The nanobody in this study covered a patch where helices of its target met a loop rich in aromatic residues. The target was a PA2169 family four-helix-bundle protein from Sphingobacterium, possibly just one domain of it, and the patch mixed hydrophobic side chains with charged and polar ones. All structures were computed rather than measured, and each effect described here reflects how a prediction model rated the interface.

Target sequence: MDAVKKTVDLTNQLIGINNDRQTWYTKALNELTGIENLDLKSILEELLEQAKKFANELSPFVVINGQEPATNTTISGRFQFFWSDIRSTLAQLERKQLLVECEQIENTTRDLYKNVLDHAPHLSDKLVTVLQTQVEIHHMSYEKIHALK

Starting nanobody (VHH) sequence: QVQLVESGGGLVQPGGSLRLSCAASGFTFSTSSMGWFRQDPGKEREFVAALRISLGATAYADSVKGRFTISRDNAKNTLYLQMNNPKPEDTAVYYCARIENYFPSPEPEDWDYWGQGTQVTVSS

Co-folded model of the target and the binder:
């Protein structure tokens, strides 16, 4: 497989899942109300900003190879289509159920980063360094979700 | 291993009702997305409905919205499709499908496990 194609494909998968994280946390934050949820809101805002930063840091590795970074979620059509009435769904969720869903999205994110890093010999040293830094930062934030469960 | 076993298909009259079931085993039901697709002979599978089990969030194809209801019983690891007011164009083989640990998709190629299918025939 062409090393450039593999780099672009794997990097776009990570951009895509970070776009999914942004969409999810934006919608969750729009529905989260009440002073009893300020701690959760703070953590979700952190995860939203982290996802934005991660996608932005990855985009150059796609552009430098003459390709366009993913501009939608990996499932952007799925997310918009299936979650068109997400406000009603989120408004009915208990805090614990919301935390479980956040944990599942972050688990999937962690697993995708691990899969991409398993291909490290085919990736530039600069990209691998960026990915390893993102994984470390993500792990610290992920543990905050666990602490709230 | 993973199994999806559909049941409840058969012949139904227009304006009647039918409930399809999909018994799931061999995976964590509660963190998966489940869905129903249907297929006419010689055509590709068409999205019908999906459910993100953990959230209880649902989505429907426009052609079935208001007539079909997707639901689940977490205690039985079972997915349902309640088909109210079926029309002759709803005649198809109905398939249960799963995506492990992520959001559902209207695209058949994104689903990683499929049942055997059950025939639904809406008489004229």
């Amino acid at each position: 497989m062409d090393a450039v194609k593999k780099t672009v494909d794997l990097t776009n998968q990570l951009i895509g899942i970070n776009n999914d994280r942004q969409t999810w946390y934006t919608k969750a934050l729009n529905e989260l109300t009440g002073i009893e949820n300020l701690d959760l809101k703070s953590i979700l805002e952190e995860l939203l900003e982290q996802a934005k930063k991660f996608a932005n840091e990855l985009s150059p590795f796609v552009v430098i190879n003459g390709q366009e970074p993913a501009t939608n979620t990996t499932i952007s059509g799925r997310f918009q289509f299936f979650w068109s009435d997400i406000r009603s769904t989120l408004a009915q969720l208990e805090r614990k159920q919301l935390l479980v869903e956040c944990e599942q999205i972050e688990n999937t994110t962690r697993d995708l980063y691990k899969n991409v890093l398993d291909h490290a010999p085919h990736l530039s040293d600069k990209l691998v360094t960026v990915l390893q830094t993102q994984v470390e930062i993500h792990h610290m934030s992920y543990e905050k979700i666990h602490a709230l469960k | 291993q993973v199994q999806l076993v559909e049941s409840g298909g058969g012949l139904v009259q227009p304006g009647g009702s039918l409930r399809l079931s999909c018994a799931a085993s061999g995976f964590t039901f509660s963190t998966s997305s489940m869905g129903w697709f249907r297929q006419d002979p010689g055509k590709e599978r068409e999205f019908v409905a999906a459910l993100r089990i953990s959230l209880g969030a649902t989505a429907y194809a426009d052609s079935v919205k208001g007539r079909f209801t997707i639901s689940r019983d977490n205690a039985k690891n079972t997915l349902y499709l309640q088909m109210n007011n079926p029309k002759p164009e709803d005649t198809a083989v109905y398939y249960c499908a799963r995506i492990e640990n992520y959001f559902p998709s209207p695209e058949p190629e994104d689903w990683d496990y499929w049942g055997q299918g059950t025939q639904v025939t809406v008489s004229s």

Residues were numbered sequentially along each chain, without an antibody numbering scheme. At the start, the binder's CDR2 met the target's E101 and nearby hydrophobic residues, while CDR3 reached from the target's D20 and T108 across to F81 and F82. Each variant was built on the best design so far, called the reference, and compared with it.

S54G + P104R gave a large predicted loss. In the reference, S54 in CDR2 hydrogen-bonded to the target's E101, and P104 in CDR3 rested against the target's F82. Glycine removed the hydroxyl, while arginine put a long, charged chain in place of a compact ring. Either could have hurt, but the variant could not be placed reliably on the target, so its contacts were unknown.

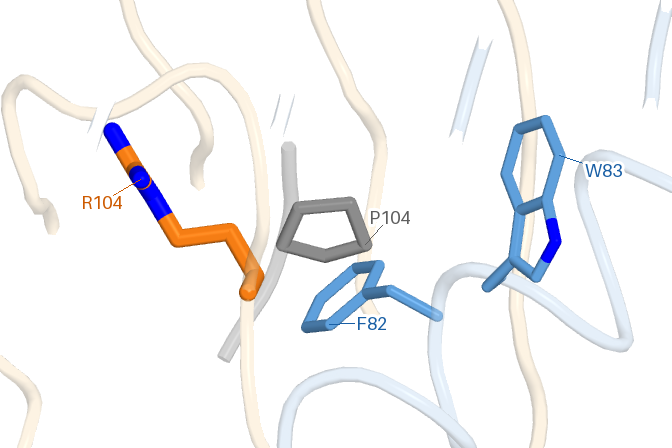
P104R beside the target's F82 and W83, with the old side chain in gray, the new one in orange and target residues in blue. Throughout, dashed lines are the polar contacts of just the one model drawn; the text follows the consensus of the predictions, so the two can differ.

S54K + P104T was also strongly disfavored by the calculation, and its position on the target was uncertain. Lysine might in principle have paired with the target's E101, but it is much longer than the serine that bonded there. Threonine, though near proline in size, lacks the ring that restrains the backbone and may have suited the target's F82 less well.

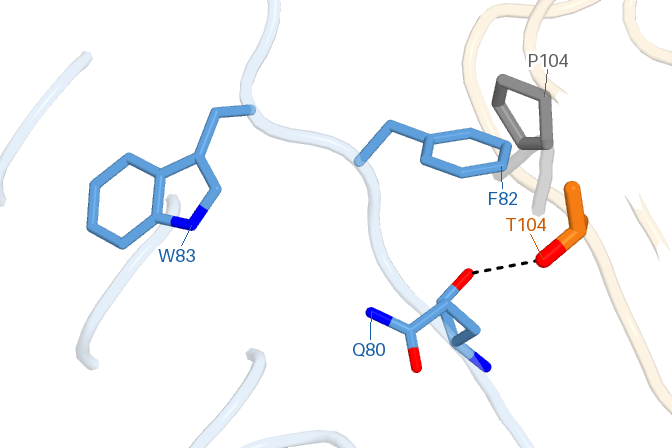
P104T with the target's Q80, F82 and W83.

With L55P + Y102L, the predicted loss was again large. L55 in CDR2 had lain against the target's W24, L93 and E101, and Y102 in CDR3 had touched D20 and T108, hydrogen-bonding to the aspartate. No dependable complex emerged. Proline may have distorted CDR2, and leucine had no hydroxyl with which to keep the tyrosine's bond.

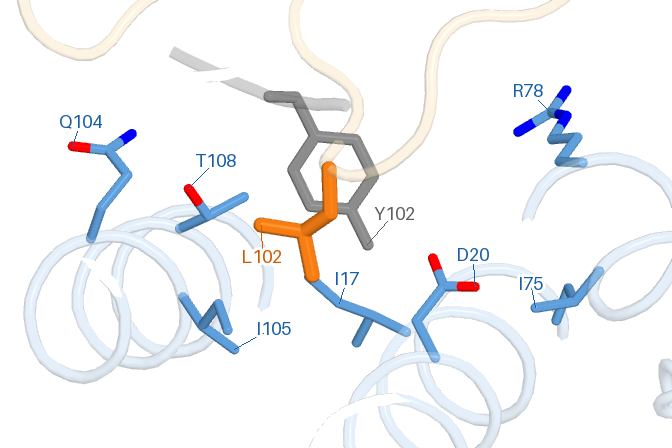
Y102L among the target's I17, D20, I75, R78, Q104, I105 and T108.

The calculation weighed heavily against R52D + Y102G and left its binding geometry unresolved. R52 in CDR2 had formed a salt bridge with the target's E101, so an aspartate there would probably have traded attraction for repulsion. Glycine at binder position 102 removed both the ring and the hydroxyl that had met the target's D20.

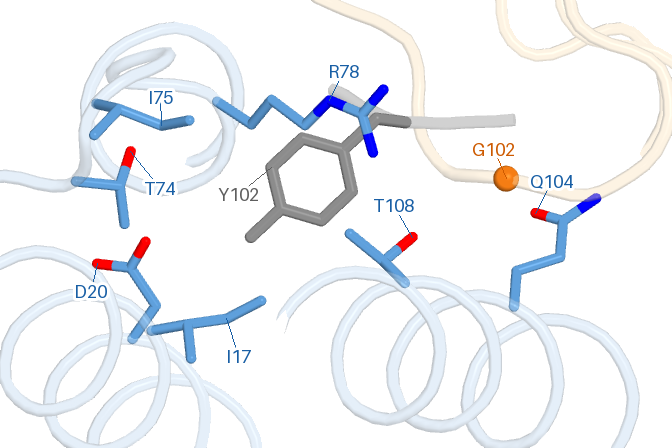
Y102G with the target's I17, D20, T74, I75, R78, Q104 and T108.

F103A + P104K brought a steep predicted loss. These CDR3 neighbors had formed a hydrophobic stretch, with F103 against the target's F79 and I105, and P104 against F82. Shrinking one and charging the other plausibly spoiled that match, although there was no trustworthy model of the new complex to confirm it.

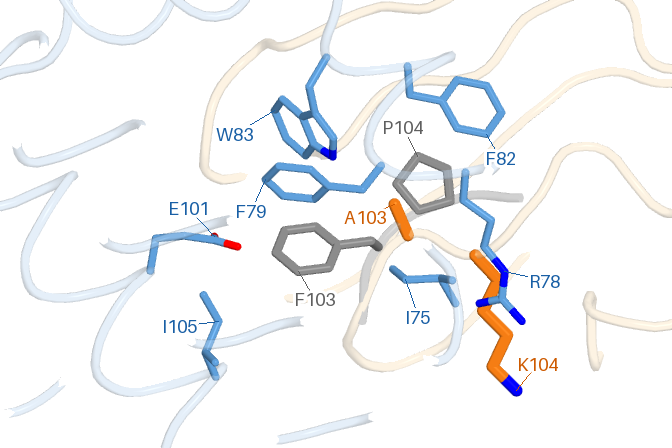
F103A + P104K laid onto the reference pose, with the target's I75, R78, F79, F82, W83, E101 and I105.

P104Y + P106D was disfavored too, though less severely. The two CDR3 prolines had sat against the target's F82 and F81, respectively. Proline rings fit well against aromatic faces and stiffen a loop, and a bulky tyrosine and a charged aspartate may have given up those benefits. Where this variant would sit remained unclear.

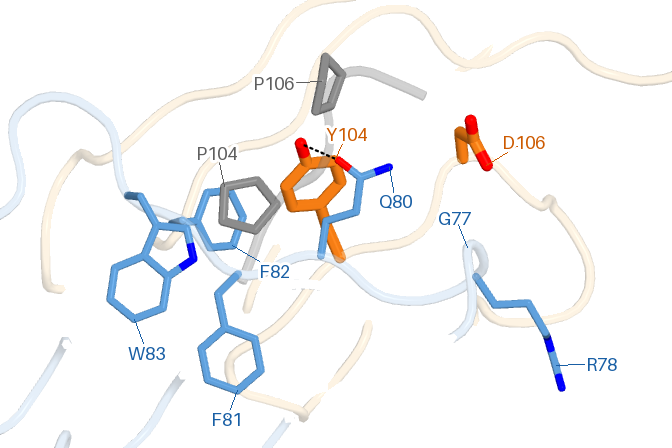
P104Y + P106D near the target's G77, R78, Q80, F81, F82 and W83.

R52L + P106D produced a large predicted loss and no reliable placement. Leucine could not keep the salt bridge to the target's E101, and aspartate was again an unlikely partner for the target's F81. Both variants containing P106D had fared poorly, but each carried another replacement that could have been responsible.

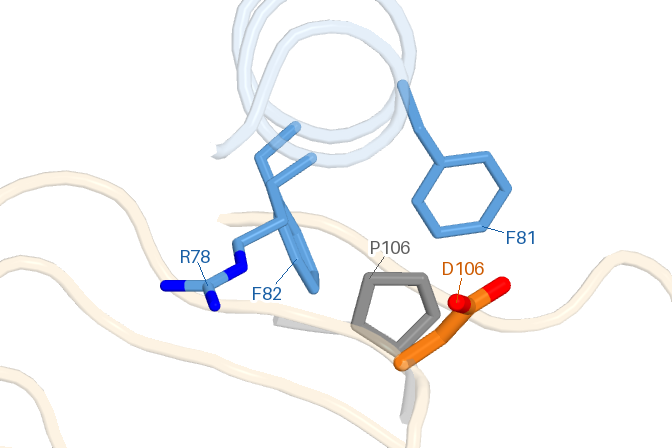
P106D laid onto the reference pose, next to the target's R78, F81 and F82.

For F103Y + D110E, the calculation returned a large loss. Both replacements were chemically modest, and with the complex poorly defined, the cause was open. Tyrosine added a hydroxyl to a ring that had touched the target's hydrophobic F79 and I105. Glutamate lengthened the CDR3 side chain that had formed a salt bridge with the target's R78.

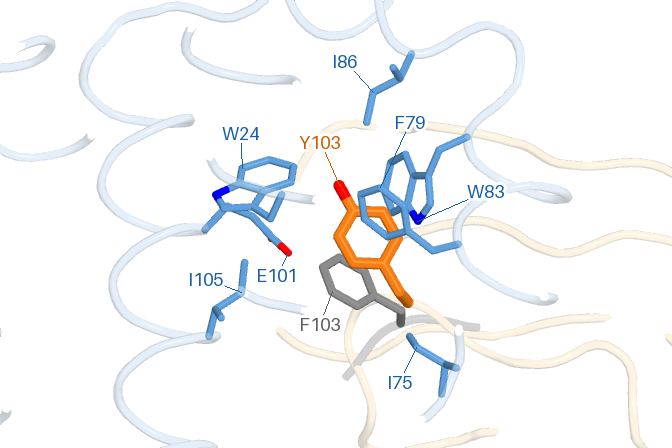
F103Y laid onto the reference pose, among the target's W24, I75, F79, W83, I86, E101 and I105.

T31N + N101S gave a predicted gain and became the reference. In CDR1, T31 had simply touched the target's Q104, whereas N31 added a hydrogen bond, as two amide side chains readily can. In CDR3, a backbone hydrogen bond from N101 to the target's T108 gave way to a bond between S101 and the target's R78.

The binder also shifted. Its Y102 exchanged the hydrogen bond to the target's D20 for one to E101 and came against Q104. Meanwhile, its framework residue F47 left the target's F81, and its D110 no longer nestled against R78. The gain may have come from this rearrangement as much as from either new side chain.

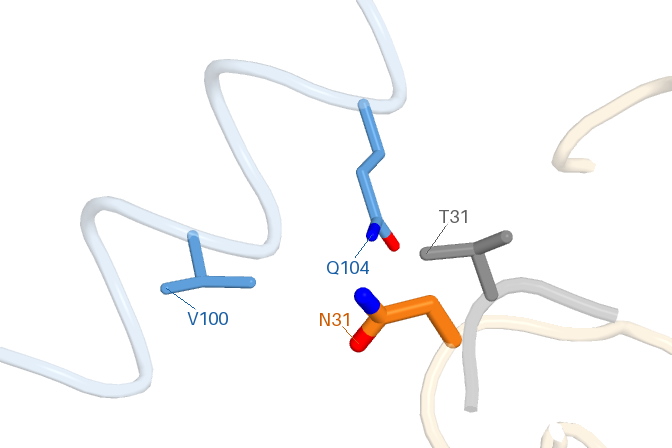
T31N with the target's V100 and Q104.

S54F + S105Y was strongly disfavored relative to the new reference. Phenylalanine gave up the serine's hydrogen bond to the target's E101 and lay against D20 and I105. S105 in CDR3 had only grazed the target's I75 and R78, while tyrosine leaned on R78 and hydrogen-bonded to D9. The binder moved, and its Y102 lost touch with the target's Q104. The larger rings found new partners, but apparently at the expense of a better arrangement.

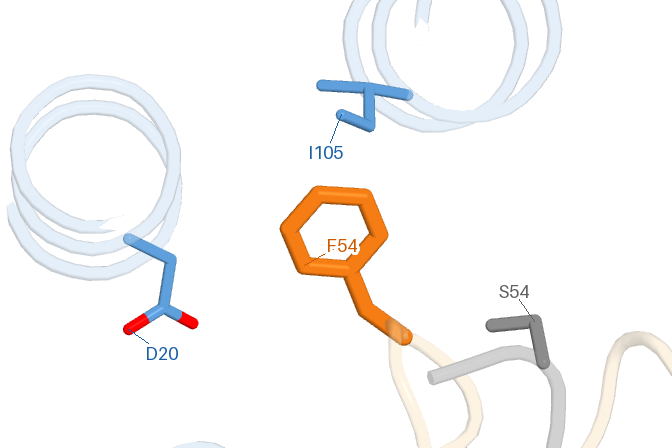
S54F with the target's D20 and I105, showing the old binder laid onto the new pose.

The calculation favored L55I + E107D, which was carried forward as the reference. Like leucine, isoleucine at binder position 55 touched the target's T89, L93 and E101, but it exchanged I86 for Q97. In CDR3, E107 had made no lasting contact, and D107 merely brushed the target's R78.

The pose changed again, bringing the binder's S33 and A50 against the target's W83 and returning F47 to F81, while R52 lost a hydrogen bond to the target's Q104. Better coverage of the aromatic loop was a plausible source of the gain, though neither replacement could be credited alone.

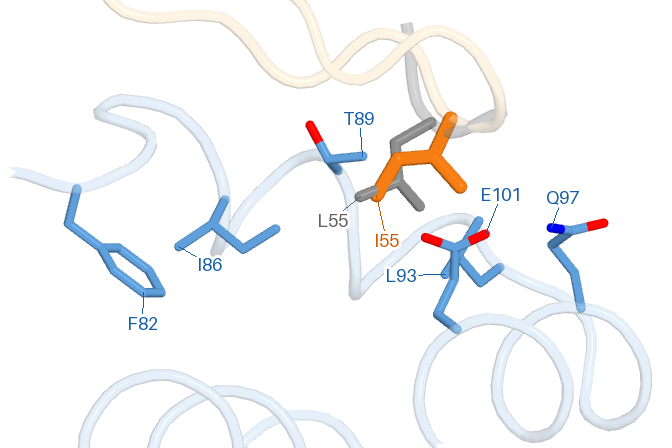
L55I among the target's F82, I86, T89, L93, Q97 and E101.

R52G + S101G led to a large predicted loss, with no credible bound arrangement. By now the binder's R52 both lay against the target's W83 and paired with E101, whereas its S101 only skimmed T108. Losing the arginine seemed the likelier cause, in keeping with the other replacements at that position, but the glycines could also have loosened both loops.

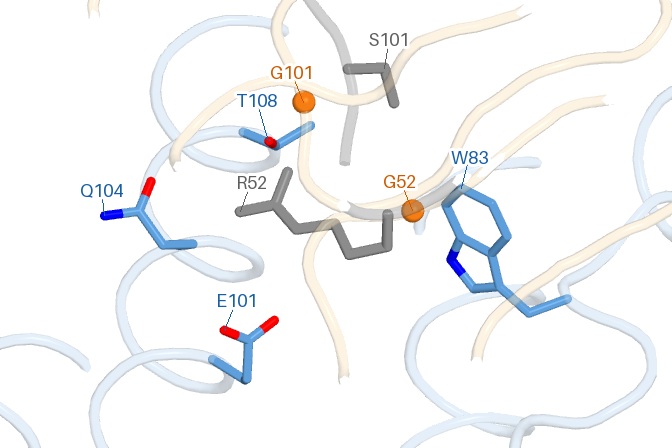
R52G + S101G laid onto the reference pose, with the target's W83, E101, Q104 and T108.

S33W + P104L came out as another large predicted loss. The small S33 in CDR1 had touched the target's W83, yet tryptophan found no stable partner. P104 had met the target's F81 and W83, while leucine met F82 instead. As the binder shifted, its F103 picked up the target's F79, but A50, R52 and A57 all came away from W83. This suggested that the added bulk had disrupted the fit around the target's tryptophan.

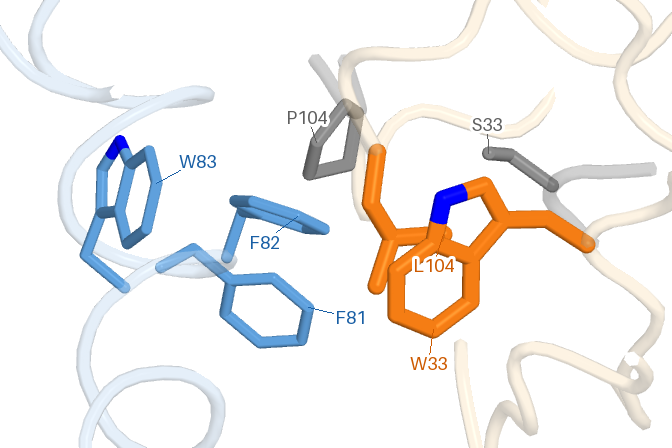
S33W + P104L with the target's F81, F82 and W83.

Y102S + F103Y was heavily disfavored, and the model could not settle on a placement. In the reference, the binder's Y102 touched the target's E101, Q104 and I105, hydrogen-bonding to E101 and, through backbone, to T108. Its F103 sat among the target's I17, D20, W24, F82 and I105. Serine was probably too short to stand in for tyrosine, and an extra hydroxyl may have been unwelcome in the phenylalanine's largely hydrophobic surroundings.

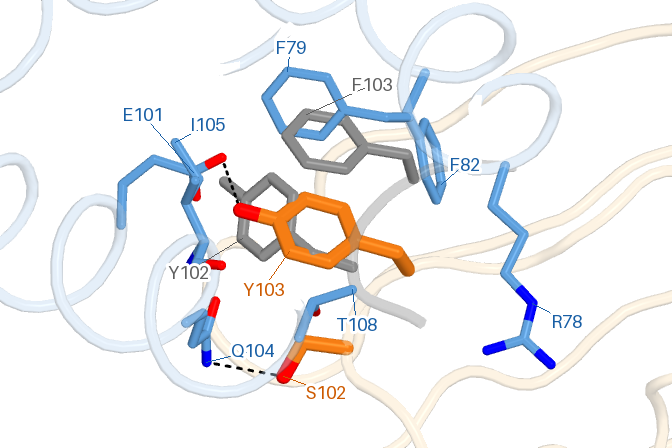
Y102S + F103Y with the target's R78, F79, F82, E101, Q104, I105 and T108.

A59V + E100K yielded a predicted gain, and both replacements were kept. Alanine in CDR2 had touched the target's F81 and W83, and valine held both while also reaching F82, a natural fit for a slightly larger nonpolar group. At binder position 100 in CDR3, lysine made only glancing contact with the target's T108, as glutamate had, so the contacts did not explain any effect of the charge reversal. The binder's Y102 also gained a hydrogen bond to the target's W24.

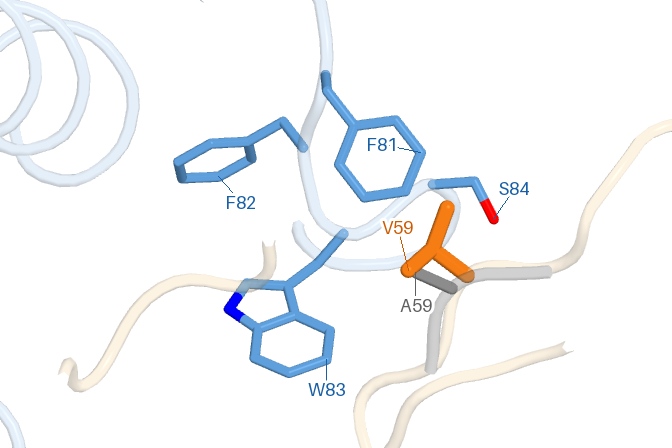
A59V beside the target's F81, F82, W83 and S84.

That variant was the best overall, carrying T31N + L55I + A59V + E100K + N101S + E107D. Its interface was modelled with confidence, and its predicted gain over the starting design was large.

Final sequence: QVQLVESGGGLVQPGGSLRLSCAASGFTFSNSSMGWFRQDPGKEREFVAALRISIGATVYADSVKGRFTISRDNAKNTLYLQMNNPKPEDTAVYYCARIKSYFPSPDPEDWDYWGQGTQVTVSS

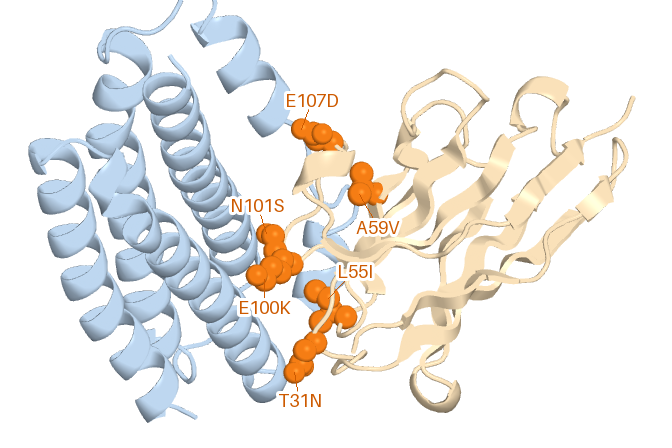
The whole final complex, with the target in pale blue, the binder in pale orange and side chains that differ from the start as orange spheres.

Taken together, the predictions favored a close, mostly nonpolar fit over the target's F81, F82 and W83. The binder supplied it with small residues at 33, 50 and 57, valine at 59, prolines at 104 and 106, and the framework's F47. Beside these, its T58 hydrogen-bonded to the target's S84 and D85, and its aliphatic I55 covered T89 and L93.

On the helices, the preferred design surrounded the target's E101 with arginine at 52, serine at 54 and tyrosine at 102. It also placed phenylalanine at 103 against the target's I17, W24 and I105, and asparagine at 31 against Q104. Because replacements always came in pairs, these individual preferences remained inferences. The calculations argued against removing the partners of the target's E101, shrinking the binder's Y102, making its F103 smaller or more polar, or swapping its contacting prolines for bulky or polar residues. What they favored was keeping that core and making modest adjustments around it.